Researcher: This site mixes a charged helix with an exposed strand edge, so a binder has to satisfy both side-chain charges and bare backbone groups. The target is an HMA domain-containing protein from Brachyspira, and the binder is a nanobody, each numbered sequentially along its chain.

Target: MKNVTIKIKGMGCQNCVKAVTEELSALDGVSKVNVSLENACAEVEYDESKVSTDKMLDTIKELEYEPSL

Starting nanobody: QVQLQESGGGLVQAGGSLRLSCAVSGSDFSIDTMGWYRQAPGKQREFVASISDGGSTRYRDSVKGRFTISRDNAKNTVYLQMNSLKPEDTAVYYCNAILTLPEYPNNLYAYWGQGTQVTVSS

Co-folded model of the target and the binder:
Amino acid sequence: MKNVTIKIKGMGCQNCVKAVTEELSALDGVSKVNVSLENACAEVEYDESKVSTDKMLDTIKELEYEPSL
Amino acid sequence: QVQLQESGGGLVQAGGSLRLSCAVSGSDFSIDTMGWYRQAPGKQREFVASISDGGSTRYRDSVKGRFTISRDNAKNTVYLQMNSLKPEDTAVYYCNAILTLPEYPNNLYAYWGQGTQVTVSS
Repeated sequence: MKNVTIKIKGMGCQNCVKAVTEELSALDGVSKVNVSLENACAEVEYDESKVSTDKMLDTIKELEYEPSL
Repeated sequence: QVQLQESGGGLVQAGGSLRLSCAVSGSDFSIDTMGWYRQAPGKQREFVASISDGGSTRYRDSVKGRFTISRDNAKNTVYLQMNSLKPEDTAVYYCNAILTLPEYPNNLYAYWGQGTQVTVSS
């Protein structure tokens, strides 16, 4: 298991936070997600053999937010 | 620390019923959404059903009319009543909770249970 913090621009409301939380947690290999509106980031615990950080970035981009590491 | 524990899985014949339970335990939290996902061997984990704190429900199309999700807020427990089970419903079923903690009320946290096996024989 590894941990990553992903910075996310464009989250302006709690519904945005919920969408990011739901989509990241649904990725196979993700075990914990903490998305913070105030800090504009997601903290993710994941199994690096099942899911990559690139996949997490793509997931957030598909929601039309701007992720970065 | 928050933990989710599923129960109620087992072996059942096609056309039968099972009721899954998932209890959320730990220190002070507020549950926004609870739900069920499932994963068959060699397949991706897929959404089954969810229920919001307001009682609004969502279902995967293939389970609509057969599965019913409900929650008991006093027990922090979500249930999945599975009727008219089919062999294709065979999977490990995982409970998911999206919650807030009082220290960071604008943060959302997602937690998973360990899973409970459901096997539907033909």

Modeller: Every structure and outcome here is a computer prediction, not a measurement. Initially, the binder's CDR3 pairs backbone to backbone with target Val33 and Val35, while CDR1 meets Lys18 on the target's helix. Each trial mutates the reference, meaning the best design so far.

Researcher: Is Asn96 to Gly with Asn106 to Ile an upgrade or a downgrade?

Modeller: A predicted downgrade. Binder Asn96 grazes target Ser25, and Asn106 hydrogen-bonds to target Gln14 through its backbone. The variant has no reliable placement, so the cause is unclear. The starting design remains the reference.

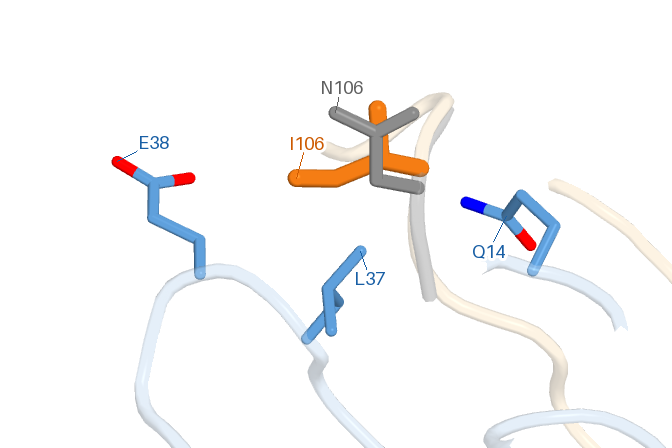
Asn106 to Ile near target Gln14, Leu37 and Glu38, with the old side chain gray, the new orange and target residues blue. Dashes in these pictures mark polar contacts in a single prediction; the text counts only contacts that most of the models share.

Researcher: True or false: Thr33 to Ile with Leu108 to Thr favors binding.

Modeller: True, as modelled, and this becomes the reference. In CDR1, Ile33 gives up a hydrogen bond to target Lys18 and brushes Glu22. In CDR3, Thr108 keeps leucine's contacts with target Thr21 and the Val35 backbone, but loses Val17 and Lys18. The gain may lie elsewhere: binder Arg58 forms a salt bridge with target Glu22, and Arg45 and Asn106 bond to the backbone of target Val30 and Leu37, respectively.

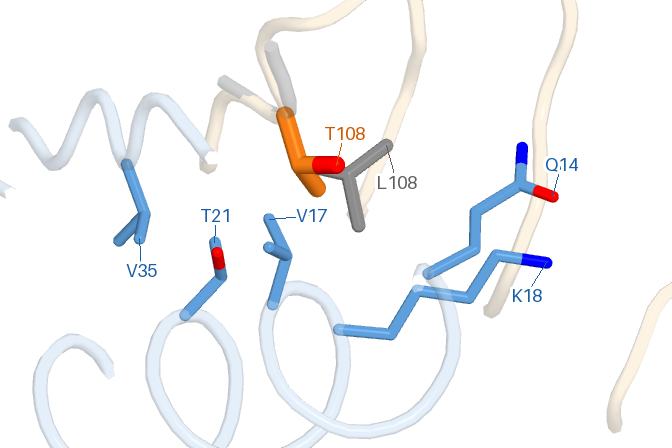
Leu108 to Thr beside target Val17, Lys18, Thr21 and Val35.

Researcher: Briefly, Thr108 to Asp with Tyr111 to Lys?

Modeller: They greatly impair predicted binding and are dropped. No dependable pose emerges. Binder Tyr111 has no steady contact to lose, while Thr108 sits against target Thr21 and Val35, where burying a carboxylate could be costly.

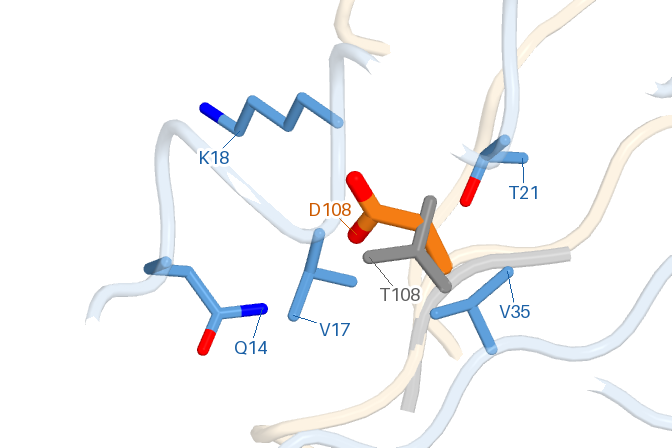
Thr108 to Asp beside target Val17, Thr21 and Val35.

Researcher: Is it a worse binder after Ser50 to Trp and Tyr111 to Trp?

Modeller: Yes, far worse in the prediction, so the reference stands. Ser50, in CDR2, only skims target Glu22, and Tyr111 makes no lasting contact. Tryptophan might crowd the helix from position 50, but the variant's placement is too uncertain to tell.

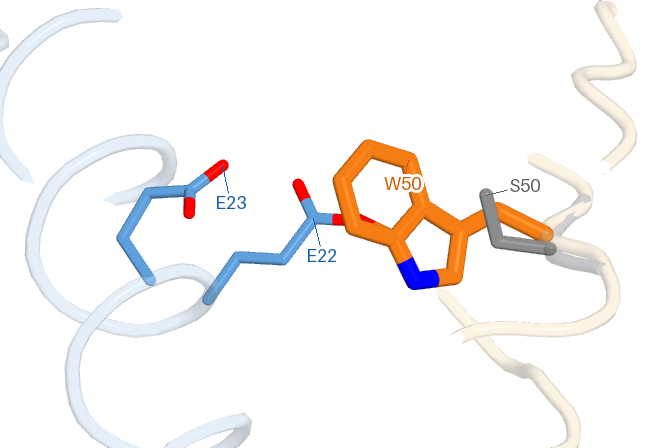
Ser50 to Trp near target Glu22 and Glu23.

Researcher: Judge Asn107 to Leu with Ala110 to Val: does binding drop?

Modeller: Yes, computed binding drops, and neither is kept. Binder Asn107 hydrogen-bonds to target Asn34 and Ser36, and Ala110 pairs with the target's Val33 backbone. The docking becomes uncertain, perhaps because purely hydrocarbon side chains suit this polar edge poorly.

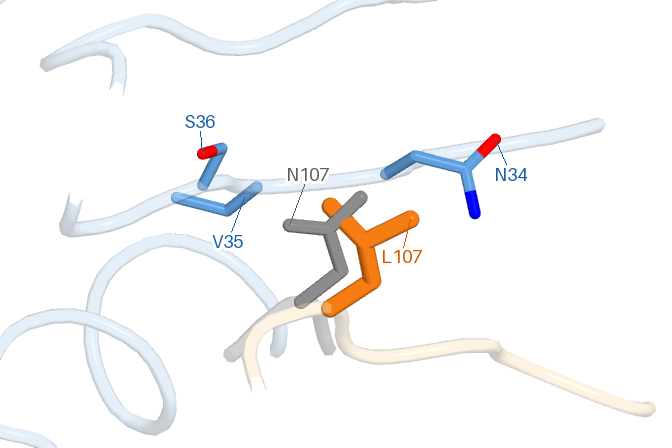
Asn107 to Leu beside target Asn34, Val35 and Ser36.

Researcher: What happens with Arg58 to Ser and Ile98 to Leu?

Modeller: Predicted binding deteriorates, with no trustworthy pose, and both are discarded. Serine cannot replace Arg58's salt bridge to target Glu22, and leucine may fit target Thr21 and Glu22 less well than Ile98 does.

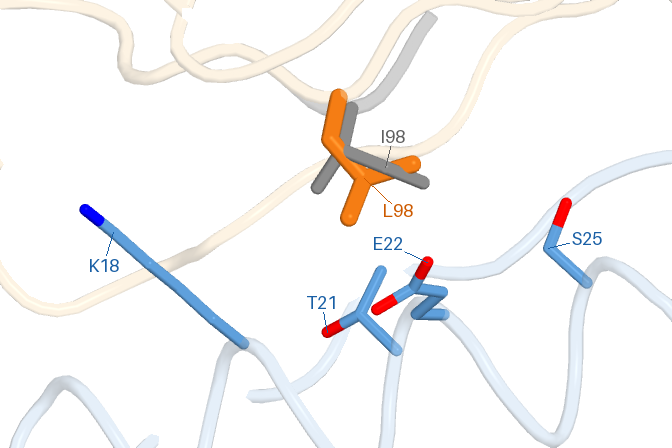
Ile98 to Leu beside target Thr21 and Glu22.

Researcher: Asn107 to Thr with Ala110 to Thr: upgrade or downgrade?

Modeller: A modelled upgrade, and the new reference. Thr107 loses asparagine's hydrogen bonds but still rests on target Ser36. Thr110 keeps the backbone pairing with target Val33, packs against it and adds another hydrogen bond to its backbone. Threonine offers a hydroxyl on a branched, strand-favoring side chain, which plausibly suits this edge. Binder Ser50 also gains a hydrogen bond to target Glu22, Asp53 a salt bridge with Lys18, and Thr108 contact with Val17.

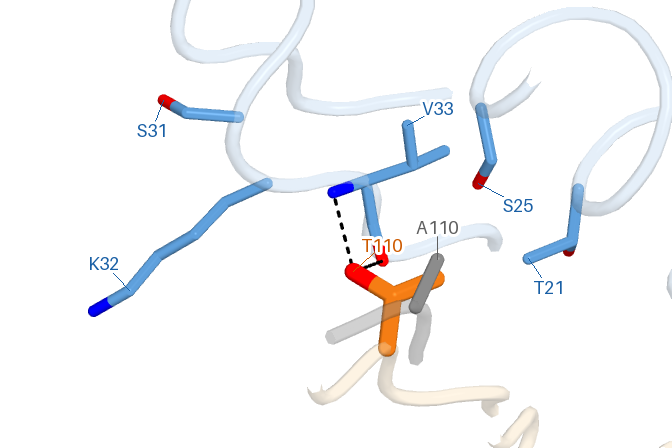
Ala110 to Thr beside target Ser25, Lys32 and Val33.

Researcher: True or false: Tyr109 to His with Thr110 to Tyr favors binding.

Modeller: False; they strongly disfavor predicted binding and are set aside. Binder Tyr109 lies on target Asn34, and Thr110 fits against target Val33. No convincing complex forms, possibly because a ring at 110 obstructs the strand pairing.

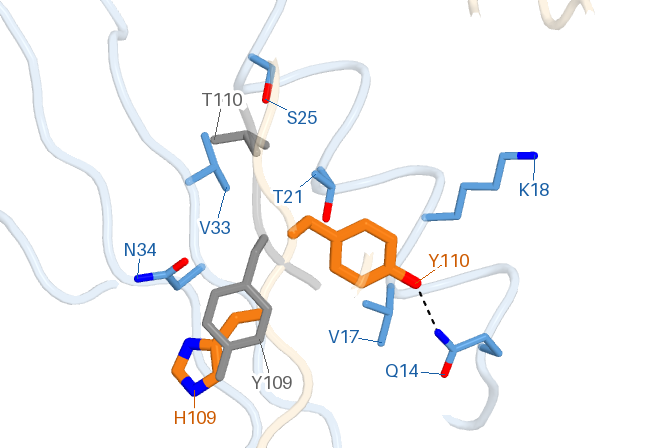
Thr110 to Tyr and Tyr109 to His near target Val33 and Asn34.

Researcher: In short, Ile33 to Val with Asn106 to Ser?

Modeller: They impair computed binding, so the reference holds. Ile33 now packs against target Glu22, which valine hardly reaches. Ser106 keeps the backbone bond to target Leu37 but loses asparagine's packing there. Both shorter side chains seem to give up useful contact.

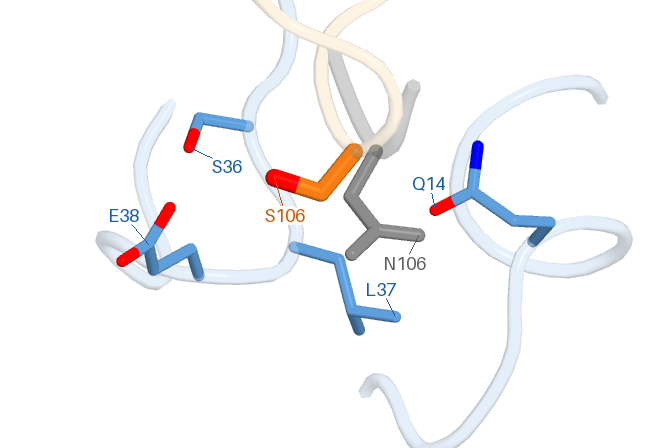
Asn106 to Ser near target Leu37 and Glu38.

Researcher: Is the binder worse after Asp53 to Glu and Thr100 to Ile?

Modeller: Yes, it is expected to bind worse, and neither carries forward. Glu53 preserves the salt bridge with target Lys18, and Ile100 packs on Lys18 where threonine only grazed Gln14. But the binder shifts: its Asp32 loses a salt bridge to Lys18 and approaches the like-charged target Glu22. That repulsion may outweigh the added packing.

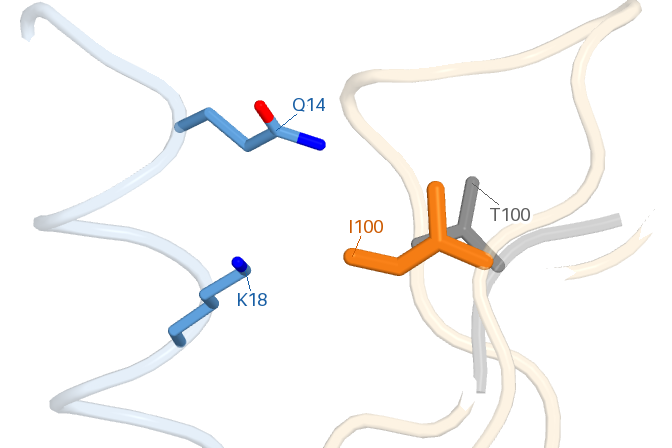
Thr100 to Ile near target Gln14 and Lys18.

Researcher: Does binding drop with Ile33 to Ser and Thr107 to Asp?

Modeller: Yes, steeply in the model, and both are rejected. The pose is unresolved. Serine likely forfeits Ile33's packing on target Glu22, while aspartate brings a charge to the contact with target Ser36, near acidic Glu38.

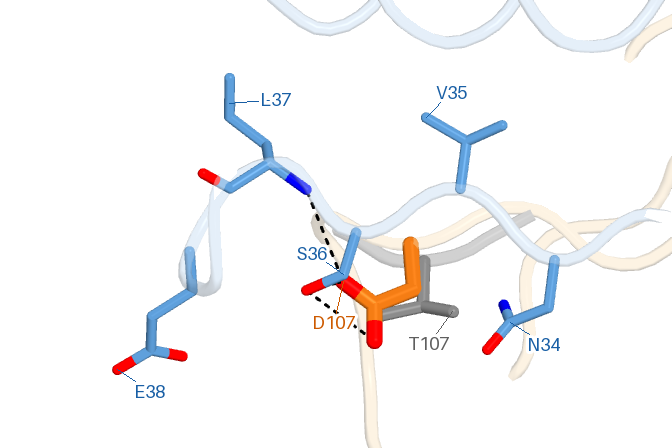
Thr107 to Asp near target Ser36 and Glu38.

Researcher: What comes of Thr107 to Met with Thr108 to Asn?

Modeller: Predicted binding deteriorates sharply, leaving the reference unchanged. Binder Thr107 touches target Ser36. Thr108 now packs on target Val17, Lys18 and Thr21, and hydrogen-bonds with Thr21, Asn34 and Val35. Asparagine may fit badly between helix and strand, though no clear pose confirms it.

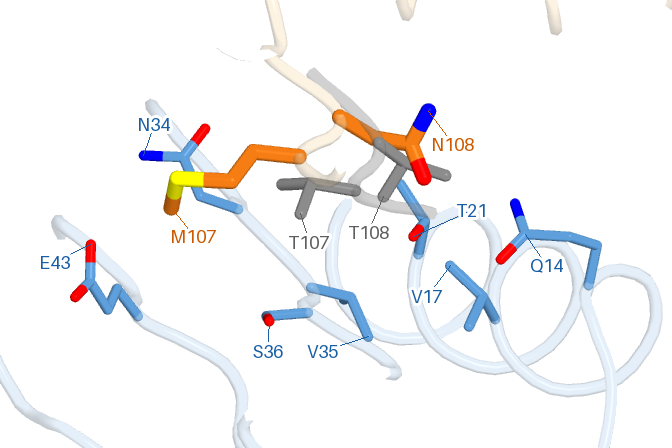
Thr108 to Asn and Thr107 to Met near target Thr21, Val35 and Ser36.

Researcher: Upgrade or downgrade for Thr107 to Arg with Thr108 to Ser?

Modeller: A large predicted downgrade, also discarded, with no credible docking. Ser108 retains a hydroxyl but lacks the methyl that presumably helps threonine pack against the target helix. Arginine's bulk beside target Ser36 could equally be responsible.

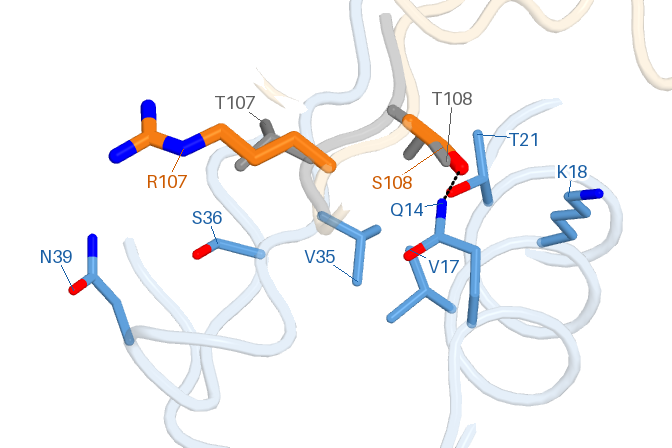
Thr108 to Ser and Thr107 to Arg near target Val17, Thr21 and Ser36.

Researcher: True or false: Pro105 to Gly with Tyr109 to Lys favors binding.

Modeller: False; modelled binding falls heavily, and neither stays. Binder Pro105 scarcely meets target Gln14 but may stiffen CDR3, while lysine removes the ring lying on target Asn34. Either could explain why no settled pose appears.

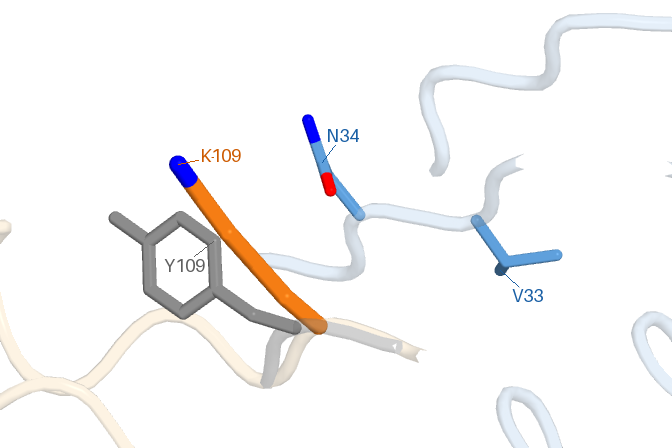
Tyr109 to Lys beside target Val33 and Asn34.

Researcher: Briefly, Thr107 to Ile with Thr110 to Ser?

Modeller: They impair predicted binding, so both threonines remain. Ile107 touches target Asn34 as well as Ser36. Ser110 keeps the backbone pairing and bonds to target Ser25, but loses threonine's packing and extra bond at Val33. Binder Asp53 also loses its salt bridge, and Thr108 its Val17 contact and Thr21 hydrogen bond. The new contacts apparently do not compensate.

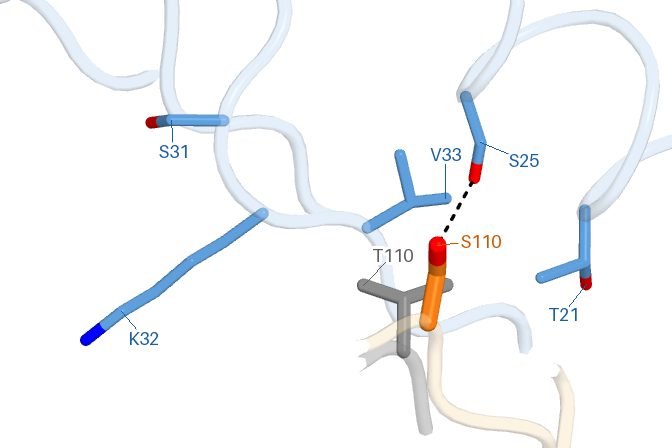
Thr110 to Ser near target Ser25 and Val33.

Researcher: Is it a worse binder with Asp32 to Gln and Arg58 to Lys?

Modeller: No, it is predicted to bind far better, and both are kept. Gln32 still packs on target Lys18, without aspartate's salt bridge. Lys58 bridges only target Glu22, whereas arginine also reached Glu23. These contacts do not explain the gain, although removing a negative charge from a binder facing an acidic stretch of helix might help.

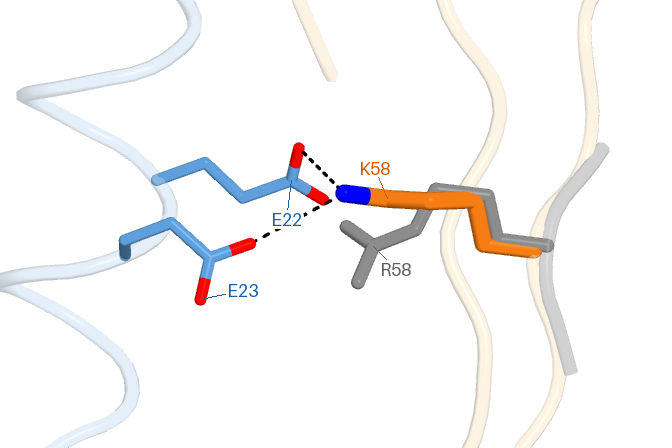
Arg58 to Lys beside target Glu22 and Glu23.

Researcher: Which design is best overall?

Modeller: That one, with a confidently modelled interface and predicted binding far above the start. It carries Gln32, Ile33, Lys58, Thr107, Thr108 and Thr110.

Final nanobody: QVQLQESGGGLVQAGGSLRLSCAVSGSDFSIQIMGWYRQAPGKQREFVASISDGGSTKYRDSVKGRFTISRDNAKNTVYLQMNSLKPEDTAVYYCNAILTLPEYPNTTYTYWGQGTQVTVSS

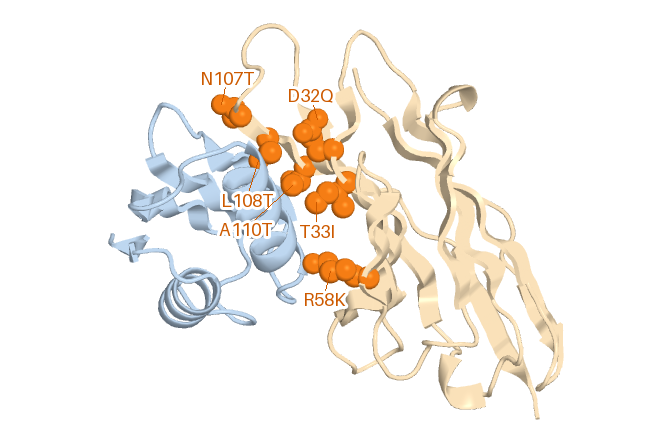
The final complex, with the target pale blue, the binder pale orange and side chains that differ from the start as orange spheres.

Researcher: What does this target want from a binder?

Modeller: Mutations came in pairs, so individual preferences are inferences. The predictions favor CDR3 backbone pairing from binder positions 106, 108 and 110 to target Leu37, Val35 and Val33. Along that edge they favor compact, hydroxyl-bearing threonines at 107, 108 and 110, with Asn106 and Tyr109 supplying packing.

Against the target helix, they favor isoleucines at binder 33 and 98, neutral Gln32, Asp53 opposite target Lys18, and Lys58 and small Ser50 opposite target Glu22. Framework Tyr37, Gln44, Arg45 and Trp112 hold the target's stretch from Ser25 to Val30.

They disfavor charges at binder 107 to 109, bulky rings at 50 or 110, and trimming the side chains that pack at 33, 106, 108 and 110.